User: The target is a PilZ domain-containing protein from Rhodospirillaceae: MNLTISGREPRRWSRQTCGSEGVLASEAGEVPVTMLDASRGGFKLRFTPDPLALGMLTPLPRDLHVITASQQIYPSTVLWIKDGLAGCRFYQHQSLDDIAILMTSPFRLQPLDMPV

The starting antibody Fv, numbered sequentially along its heavy (HC) and light (LC) chains, is: VH: DVQLQESGPSLVKPSQTLSLTCSVTGDSSRSGYLSWIRKFPGNRLEYMGYVSRRGKTYYNPSLKSRISITRDTSKNQYYLDLNSVTTEDTATYYCANTGLRYWGQGTLVTVSA VL: DIVLTQSPATLSVTPGNSVSLSCRASQSVQAALHWYQQKSHESPRLLIKYASTLLSGIPSRFSGSGSGTDFTLSINSVETEDFGMYFCQQALQRLLTFGGGTKLEIK

Structure prediction before any mutation:
């Protein structure tokens, strides 16, 4: 699916170039993830559903910290997982500026019970 | 649900090592960490540190030269060793699981000659 | 270290009245602030995580608010089982720190 607002977009699919790229990390290891979208109340992740990733995202509900390059922390929880997607909510609603940062900058996810 | 229980001596002499055990039951999770916290007379709580399921440790810098937190995964037990104690180490000692969600009942350790 | 300052140190209240307890951090802890209740001879009980999220089983008369440096625990219509100590705790840094506590007692 291509989404063009006011930018210069070639006529093609930007499936894996939408959203921001991040790392899900713990003492167990690291896996890449993509934040597909975000709103003031939550966000959606894409990940490869291998045992390492699933071990860090389950059992549900699963508390995580979303951490930006500027070290801003957004406490969150994983509510559902389906077909390599995870739906998550923030513990507090975020400002639109913070959402823009999350959608345009690298981030890290850390499960609270698996310290790095 | 998780149940935690501290055990060990209630009286320790100055300069000795305070050694406590936390026994954990009801936790089928293989992830997480176990923390030690103490409460001094006067209700001040102090975080002492943790050990993770994979053996990584973190210690309160104020205790780093004296503290050791370890685990025996086969027994699901966790251990606190605090060396060279003084009367200022008199406190109620708690273990708690990840996020400090569940706590043991606490054990009072008095350091006295 | 992040220092948490709780006020008042003691709060006397008649059951049925509402109260608010304050916790102030020496630097921003963002939303990483938790509240505990501890009654005499009991372990701390987690009431609220991340400033405002009630744990399952905690009565709805408890609520929390705040972010950054200023946080409030509110109890609407205090009941007799609510008396005891209340502690705030920050979880932004690995060195977890606690406030000095507020004692809630019957007036």
């Amino acid at each position: 699916m291509n989404l063009t607002i006011s930018g210069r977009e070639p006529r093609r699919w930007s499936r894996q170039t939408c959203g921001s790229e991040g790392v899900l990390a713990s003492e167990a290891g690291e896996v890449p993830v993509t934040m597909l979208d975000a709103s003031r109340g939550g966000f959606k992740l894409r990940f490869t559903p291998d045992p390492l990733a699933l071990g860090m995202l389950t059992p549900l509900p699963r508390d995580l910290h979303v951490i930006t390059a500027s070290q801003q922390i957004y406490p969150s929880t994983v509510l559902w997982i389906k077909d390599g997607l995870a739906g998550c909510r923030f513990y507090q609603h975020q400002s639109l500026d913070d959402i823009a940062i999350l959608m345009t900058s690298p981030f890290r996810l850390q499960p609270l019970d698996m310290p790095v | 649900d998780v149940q935690l229980q501290e055990s060990g001596p209630s009286l320790v002499k100055p300069s000795q090592t305070l050694s406590l055990t936390c026994s954990v039951t009801g936790d089928s999770s293989r992830s997480g960490y176990l923390s030690w916290i103490r409460k001094f007379p006067g209700n001040r709580l102090e975080y002492m540190g943790y050990v993770s399921r994979r053996g990584k440790t973190y210690y309160n810098p104020s205790l780093k030269s004296r503290i050791s937190i370890t685990r025996d995964t086969s027994k699901n037990q966790y251990y606190l060793d605090l060396n060279s104690v003084t009367t200022e180490d008199t406190a109620t000692y708690y273990c708690a699981n990840t996020g400090l969600r569940y706590w043991g009942q606490g054990t009072l350790v008095t350091v006295s000659a | 270290d992040i220092v948490l300052t709780q006020s008042p140190a003691t709060l006397s209240v008649t059951p049925g009245n509402s109260v608010s307890l304050s916790c102030r951090a020496s630097q921003s802890v963002q939303a990483a602030l938790h509240w505990y209740q501890q009654k005499s001879h009991e372990s701390p009980r987690l009431l609220i995580k991340y400033a405002s999220t009630l744990l399952s089983g905690i009565p709805s008369r408890f609520s929390g608010s705040g972010s950054g440096t200023d946080f409030t625990l509110s109890i609407n219509s205090v009941e007799t089982e609510d008396f005891g100590m209340y502690f705030c705790q920050q979880a932004l840094q690995r060195l977890l720190t606690f406030g000095g506590g507020t004692k809630l007692e019957i007036k």

Model: All structures and binding outcomes here are predicted rather than measured.

User: What does HC Arg53→Tyr do in CDR-H2?

Model: It ranks about the same, so the starting design remains the running best. The arginine only grazes target Glu27, and the tyrosine finds no lasting partner, which suggests there is little to lose here.

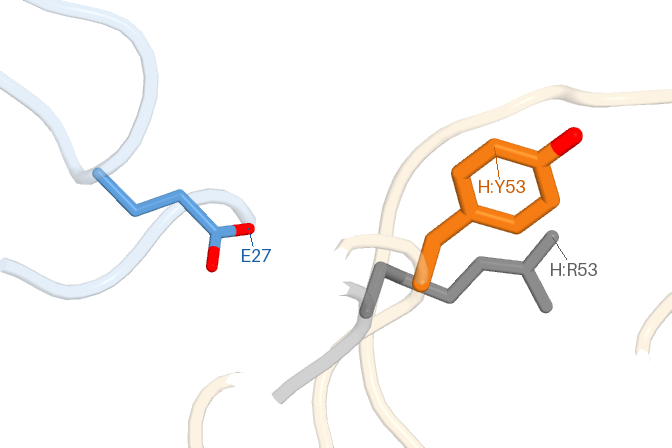
HC Arg53→Tyr beside target Glu27, with the old side chain gray, the new one orange and the target blue. Each close-up shows one of several predicted models, with close polar atoms joined by dashes; only those that persist from model to model count as bonds in the text.

User: What about HC Lys56→Trp together with LC Gln30→Phe/Leu92→Tyr?

Model: Predicted affinity decreases sharply, and the set is dropped. Beforehand, HC Lys56 in CDR-H2 rests against target Val116, LC Gln30 in CDR-L1 hydrogen-bonds to target Gln72 and the Ile73 backbone, and LC Leu92 in CDR-L3 leans on Ile73. With the aromatic rings in place, the antibody cannot be positioned reliably. Added bulk or lost hydrogen bonding could be responsible, but no single replacement can be blamed.

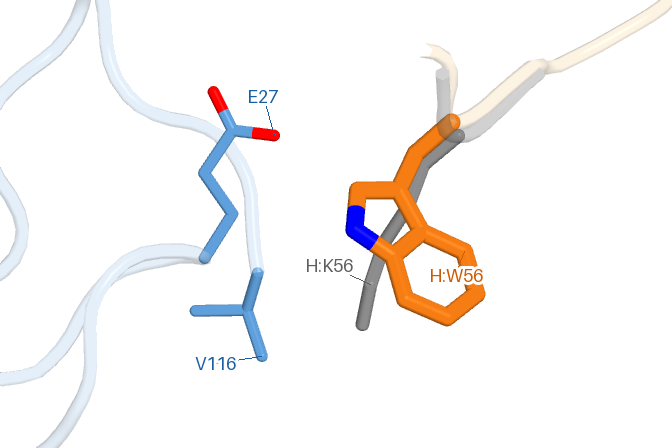
HC Lys56→Trp near target Glu27 and Val116, with the variant laid onto the earlier pose.

User: How does LC Gln93→Gly in CDR-L3 fare?

Model: It ranks better and becomes the running best. Neither residue holds a contact with the target, so the effect seems indirect, perhaps through glycine's greater backbone freedom. Elsewhere, HC Thr98 gains packing against target Leu112, while LC Ala31 and Gly66 let go of target Gln92, and HC Arg53 comes near the similarly charged target Arg62. These mixed changes do not clearly explain the gain.

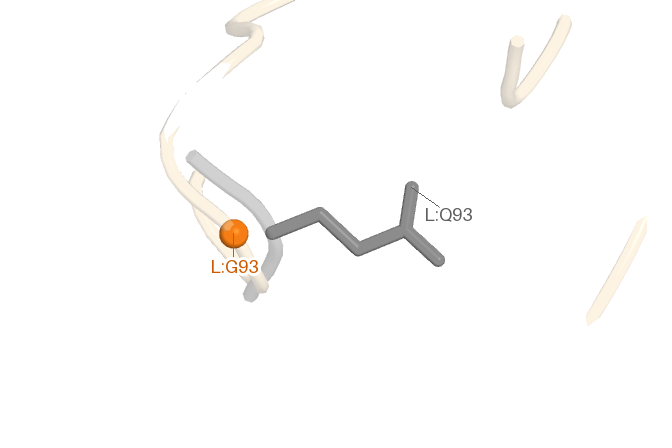
LC Gln93→Gly, with no target residue near enough to draw.

User: And HC Ser52→Arg in CDR-H2?

Model: This step ranks far worse and is discarded. The small serine hydrogen-bonds to target Glu27 while fitting against Pro115. The arginine variant yields no dependable binding geometry, possibly because such a long side chain lacks room there.

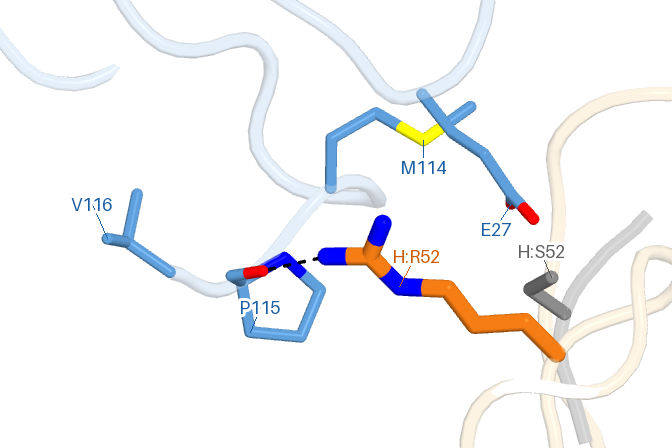
HC Ser52→Arg among target Glu27, Met114, Pro115 and Val116.

User: What happens with HC Arg54→Asn in the same loop?

Model: Predicted affinity decreases, so arginine stays. It lies against both Glu27 and Ala28 in a target loop, whereas the shorter asparagine reaches only Glu27. The cost may come from covering less surface, or from removing a positive charge near the glutamate.

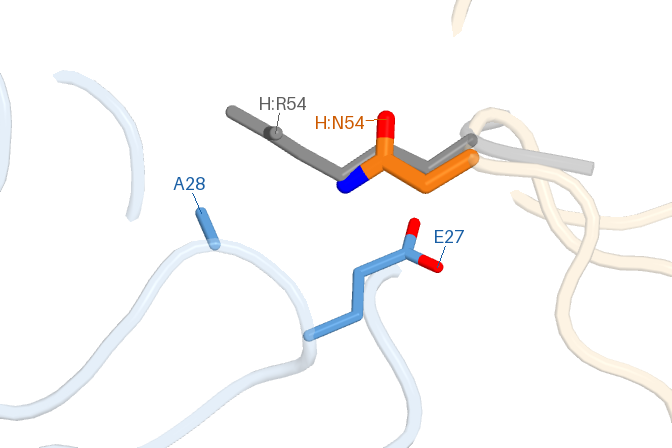
HC Arg54→Asn with target Glu27 and Ala28.

User: What comes of HC Gly32→Leu in CDR-H1?

Model: The ranking hardly moves, and glycine is retained. It brushes target Asp113, while leucine makes no consistent contact, so the added hydrophobic side chain apparently finds nothing to settle against.

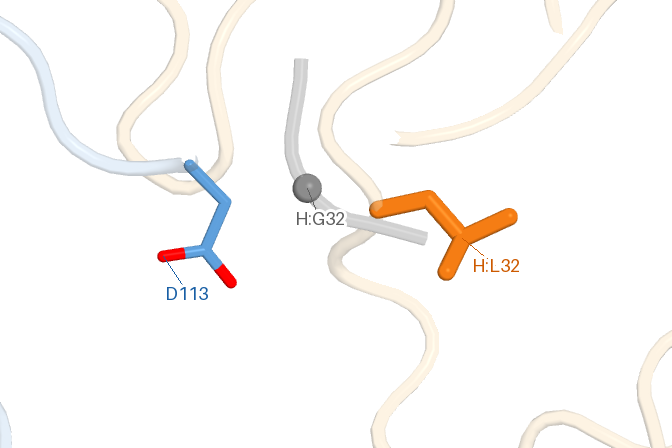
HC Gly32→Leu near target Asp113.

User: How about HC Tyr50→Gln in CDR-H2?

Model: There is a large decrease in predicted affinity, and tyrosine keeps its place. Its ring sits against target Pro115, whereas the glutamine variant has no trustworthy placement. Aromatic faces pair well with proline rings, and a flexible polar amide is probably a poor substitute.

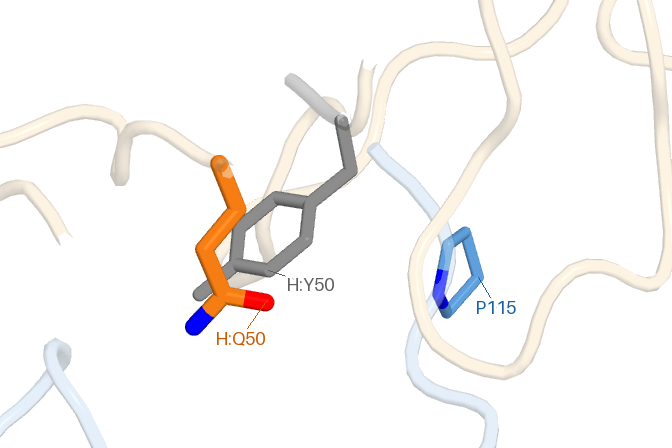
HC Tyr50→Gln beside target Pro115.

User: What does LC Ala32→Leu do in CDR-L1?

Model: It ranks far better and joins LC Gly93 in the running best. Alanine has no stable contact, but leucine reaches Ile73 on a target strand. The likely benefit is that two branched hydrophobic side chains now shield each other from water. This step contains just one replacement, so the gain belongs to it.

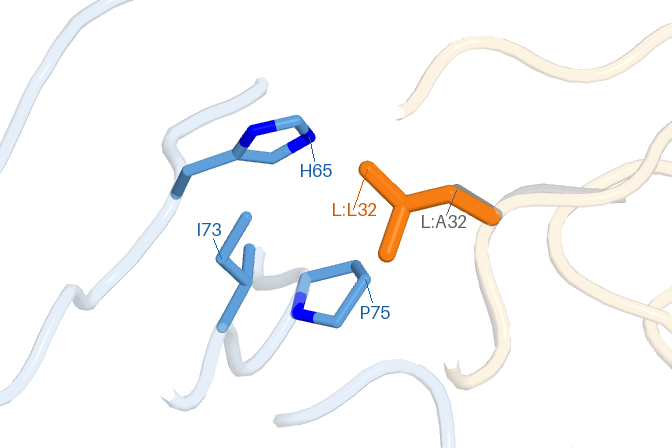
LC Ala32→Leu with target His65, Ile73 and Pro75.

User: What about HC Arg53→Ile/Lys56→Gln with LC Tyr50→Ala?

Model: Predicted affinity decreases steeply, and none of these is kept. In the running best, HC Arg53 forms a salt bridge with target Asp113, though it also lies near the positive Arg62, and HC Lys56 skims target Glu27 and Val116. LC Tyr50 in CDR-L2 hydrogen-bonds to target His65, nestles against Pro75 and Tyr91, and bonds through its backbone to Gln92. The variant cannot be placed with confidence. Removing that well-connected ring is a plausible cause, but this step does not isolate it.

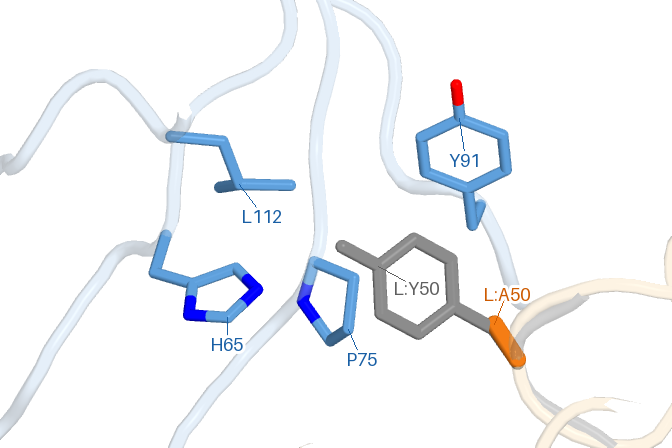
LC Tyr50→Ala near target His65, Pro75, Tyr91 and Leu112, with the variant laid onto the earlier pose.

User: How does HC Ser52→Arg fare with LC Leu32 present?

Model: Again it ranks far worse, so serine stays. This time arginine lies against target Glu27 and forms a salt bridge, replacing serine's hydrogen bond to that residue and its contact with Pro115. The antibody shifts, however: HC Tyr33 loses its packing with target Asp113 and Pro115, and HC Tyr50 also leaves Pro115. The new charge pair seems unable to pay for the displaced rings.

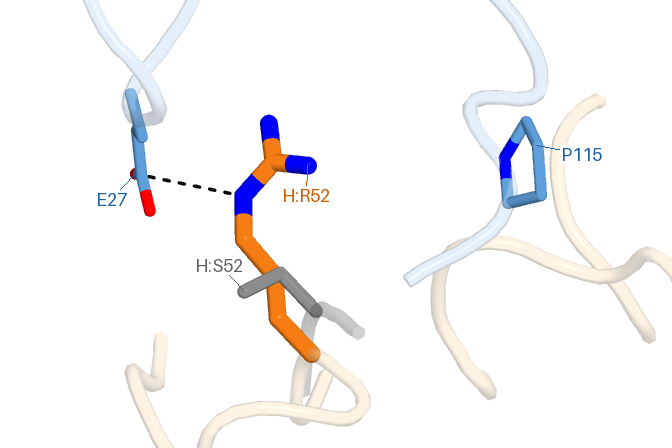
HC Ser52→Arg with target Glu27 and Pro115.

User: And HC Tyr50→Phe?

Model: Predicted affinity holds level, and the running best keeps tyrosine. Both rings rest on target Pro115. Together with the glutamine result, this suggests that the aromatic ring matters and the hydroxyl is dispensable.

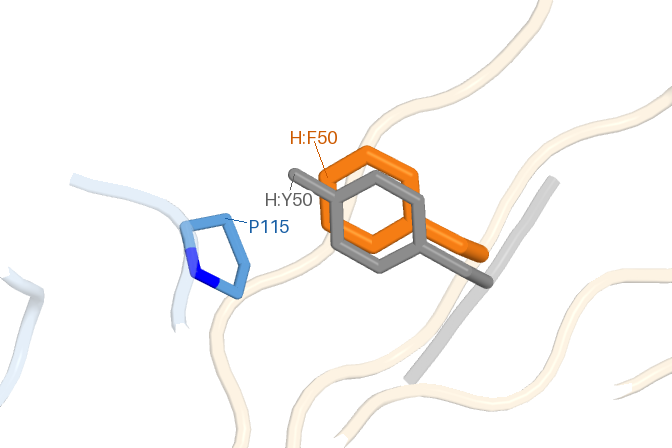
HC Tyr50→Phe beside target Pro115.

User: What happens with HC Leu34→Trp/Lys56→Asp/Thr98→Asn?

Model: Predicted affinity increases, and all three enter the running best. In CDR-H3, HC Thr98 lies against target Leu112 and Asp113, whereas asparagine, with its polar amide, hydrogen-bonds to the Asp113 backbone. HC position 34 in CDR-H1 has no persistent target contact with either side chain. HC Asp56 only grazes target Glu27, where lysine grazes both Glu27 and Val116.

Elsewhere, the backbones of HC Gly32 and Tyr33 gain hydrogen bonds to target Asp113, and HC Arg30 gains one to the backbone of target Pro59. In exchange, HC Ser52 loses packing with target Pro115, HC Arg54 leaves target Ala28, and LC Lys49 loses its salt bridge with target Asp63. A better-seated CDR-H1 may explain the net gain, but the credit belongs to the set.

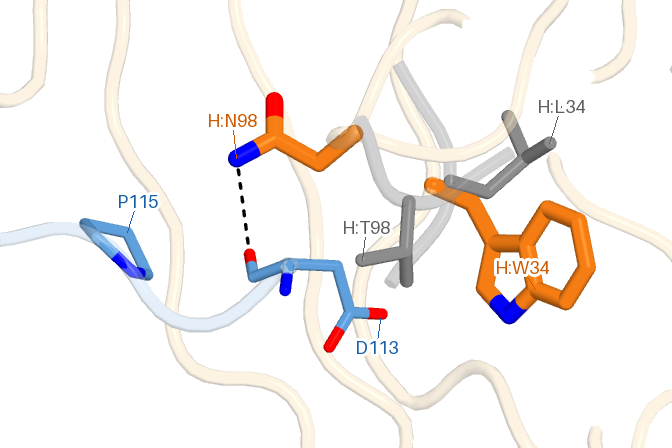
HC Leu34→Trp/Thr98→Asn with target Asp113 and Pro115, the old binder laid onto the new pose.

User: What does LC Arg94→Lys do in CDR-L3?

Model: It makes no real difference to the ranking and is not adopted. Arginine leans on target Pro115, while lysine keeps the charge but only brushes the proline, so that packing appears to contribute little.

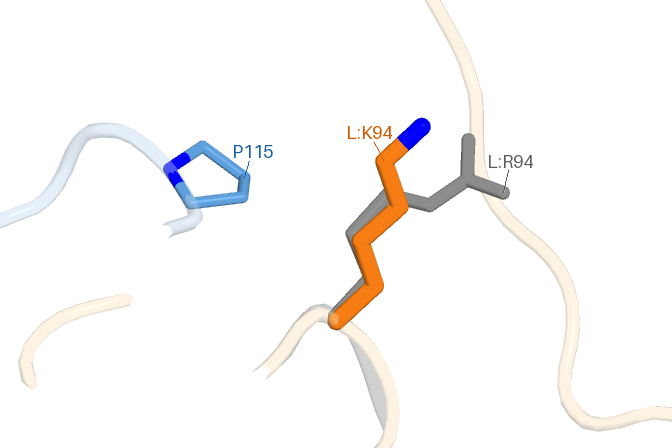
LC Arg94→Lys near target Pro115.

User: How about LC Ser52→Asn in CDR-L2?

Model: The two rank about equally, so serine remains. Both polar side chains hydrogen-bond to target Gln92, and asparagine's extra packing against it brings no evident benefit.

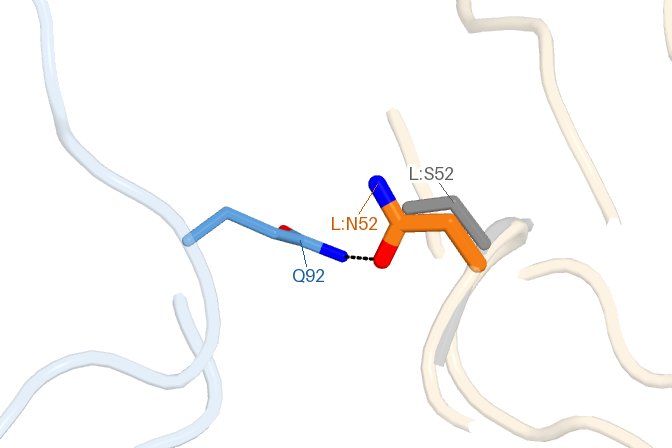
LC Ser52→Asn beside target Gln92.

User: And HC Ser31→Ala in CDR-H1?

Model: Predicted affinity is essentially unchanged, and the running best stands. Although this serine hydrogen-bonds to target Asp113 in the starting design, it now only skims that residue, as alanine does. Its hydroxyl seems to have little left to do.

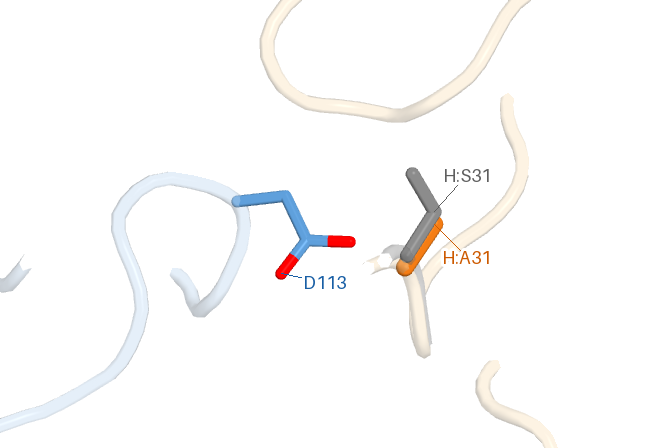
HC Ser31→Ala near target Asp113.

User: What comes of HC Arg30→Tyr/Asp56→Lys with LC Ser52→Leu?

Model: The combination ranks far worse and is set aside. HC Arg30 in CDR-H1 hydrogen-bonds to the backbone of target Pro59 and Pro61, whereas tyrosine lies against Pro115 instead. HC position 56 grazes target Glu27 either way. LC Leu52 touches target Gln92 but cannot make serine's side-chain hydrogen bond.

HC Gly32, Tyr33 and Asn98 also lose their hydrogen bonds to target Asp113. That disruption probably outweighs a regained hydrogen bond from LC Gln30 to target Gln72 and the restored salt bridge from LC Lys49 to target Asp63. Which replacement drives the loss is unresolved.

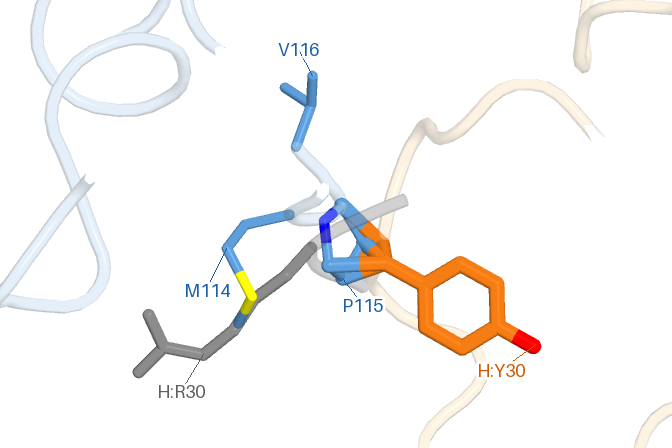
HC Arg30→Tyr with target Met114, Pro115 and Val116, the old binder laid onto the new pose.

User: What does HC Tyr33→Phe do in CDR-H1?

Model: It ranks on a par with the running best, which keeps tyrosine. Phenylalanine preserves the packing against target Asp113, Met114 and Pro115 and the backbone hydrogen bond to Asp113, and adds contact with Glu27. The ring and main chain seem to do the work here.

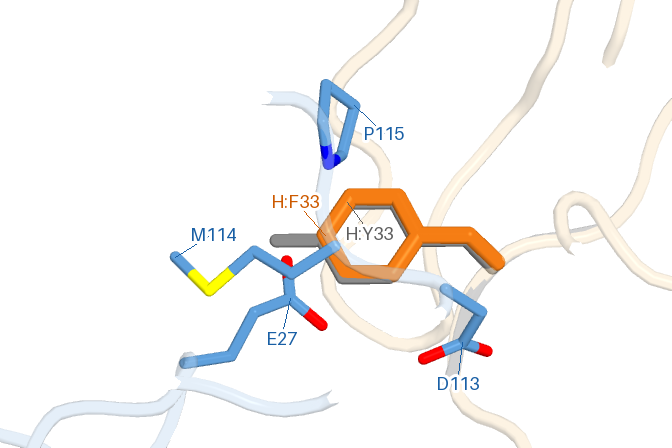
HC Tyr33→Phe among target Glu27, Asp113, Met114 and Pro115.

User: Which design is best overall?

Model: It carries HC Leu34→Trp/Lys56→Asp/Thr98→Asn and LC Ala32→Leu/Gln93→Gly. It ranks far better than the start, and its interface is predicted with confidence.

Its sequence is: VH: DVQLQESGPSLVKPSQTLSLTCSVTGDSSRSGYWSWIRKFPGNRLEYMGYVSRRGDTYYNPSLKSRISITRDTSKNQYYLDLNSVTTEDTATYYCANNGLRYWGQGTLVTVSA VL: DIVLTQSPATLSVTPGNSVSLSCRASQSVQALLHWYQQKSHESPRLLIKYASTLLSGIPSRFSGSGSGTDFTLSINSVETEDFGMYFCQQALGRLLTFGGGTKLEIK

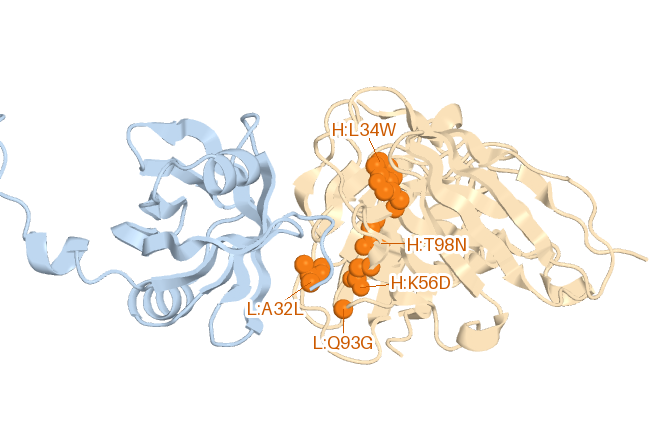
The whole final complex, with the target pale blue, the binder pale orange and side chains that differ from the start as orange spheres.

User: What does this target want from a binder?

Model: The predictions favor a heavy chain that holds the target's Asp113 to Pro115 stretch. That means aromatic rings at HC 33 and 50, where tyrosine and phenylalanine each serve, and hydrogen bonds to Asp113 from HC Asn98 and the CDR-H1 backbone. They also favor a small polar serine at HC 52 and a long arginine at HC 54 beside target Glu27. HC Arg30 adds bonds to the backbone of target Pro59 and Pro61, though neither it nor HC Asn98 is tested alone.

On the light chain, the clearest preference is a hydrophobic leucine at LC 32 against target Ile73. Around it, the aromatic LC Tyr50 meets target His65, Pro75 and Tyr91, and the polar LC Gln30 bonds to the backbone of target Gln71 and Ile73. Both look worth keeping, on evidence from combined replacements. LC Lys49, Ser52 and Thr53 supply hydrogen bonds around target Tyr91 and Gln92.

The predictions disfavor arginine at HC 52 even when it makes a salt bridge, losing the ring at HC 50, shortening HC 54 to asparagine, and combinations that add several bulky rings or undo the hydrogen bonds around target Asp113.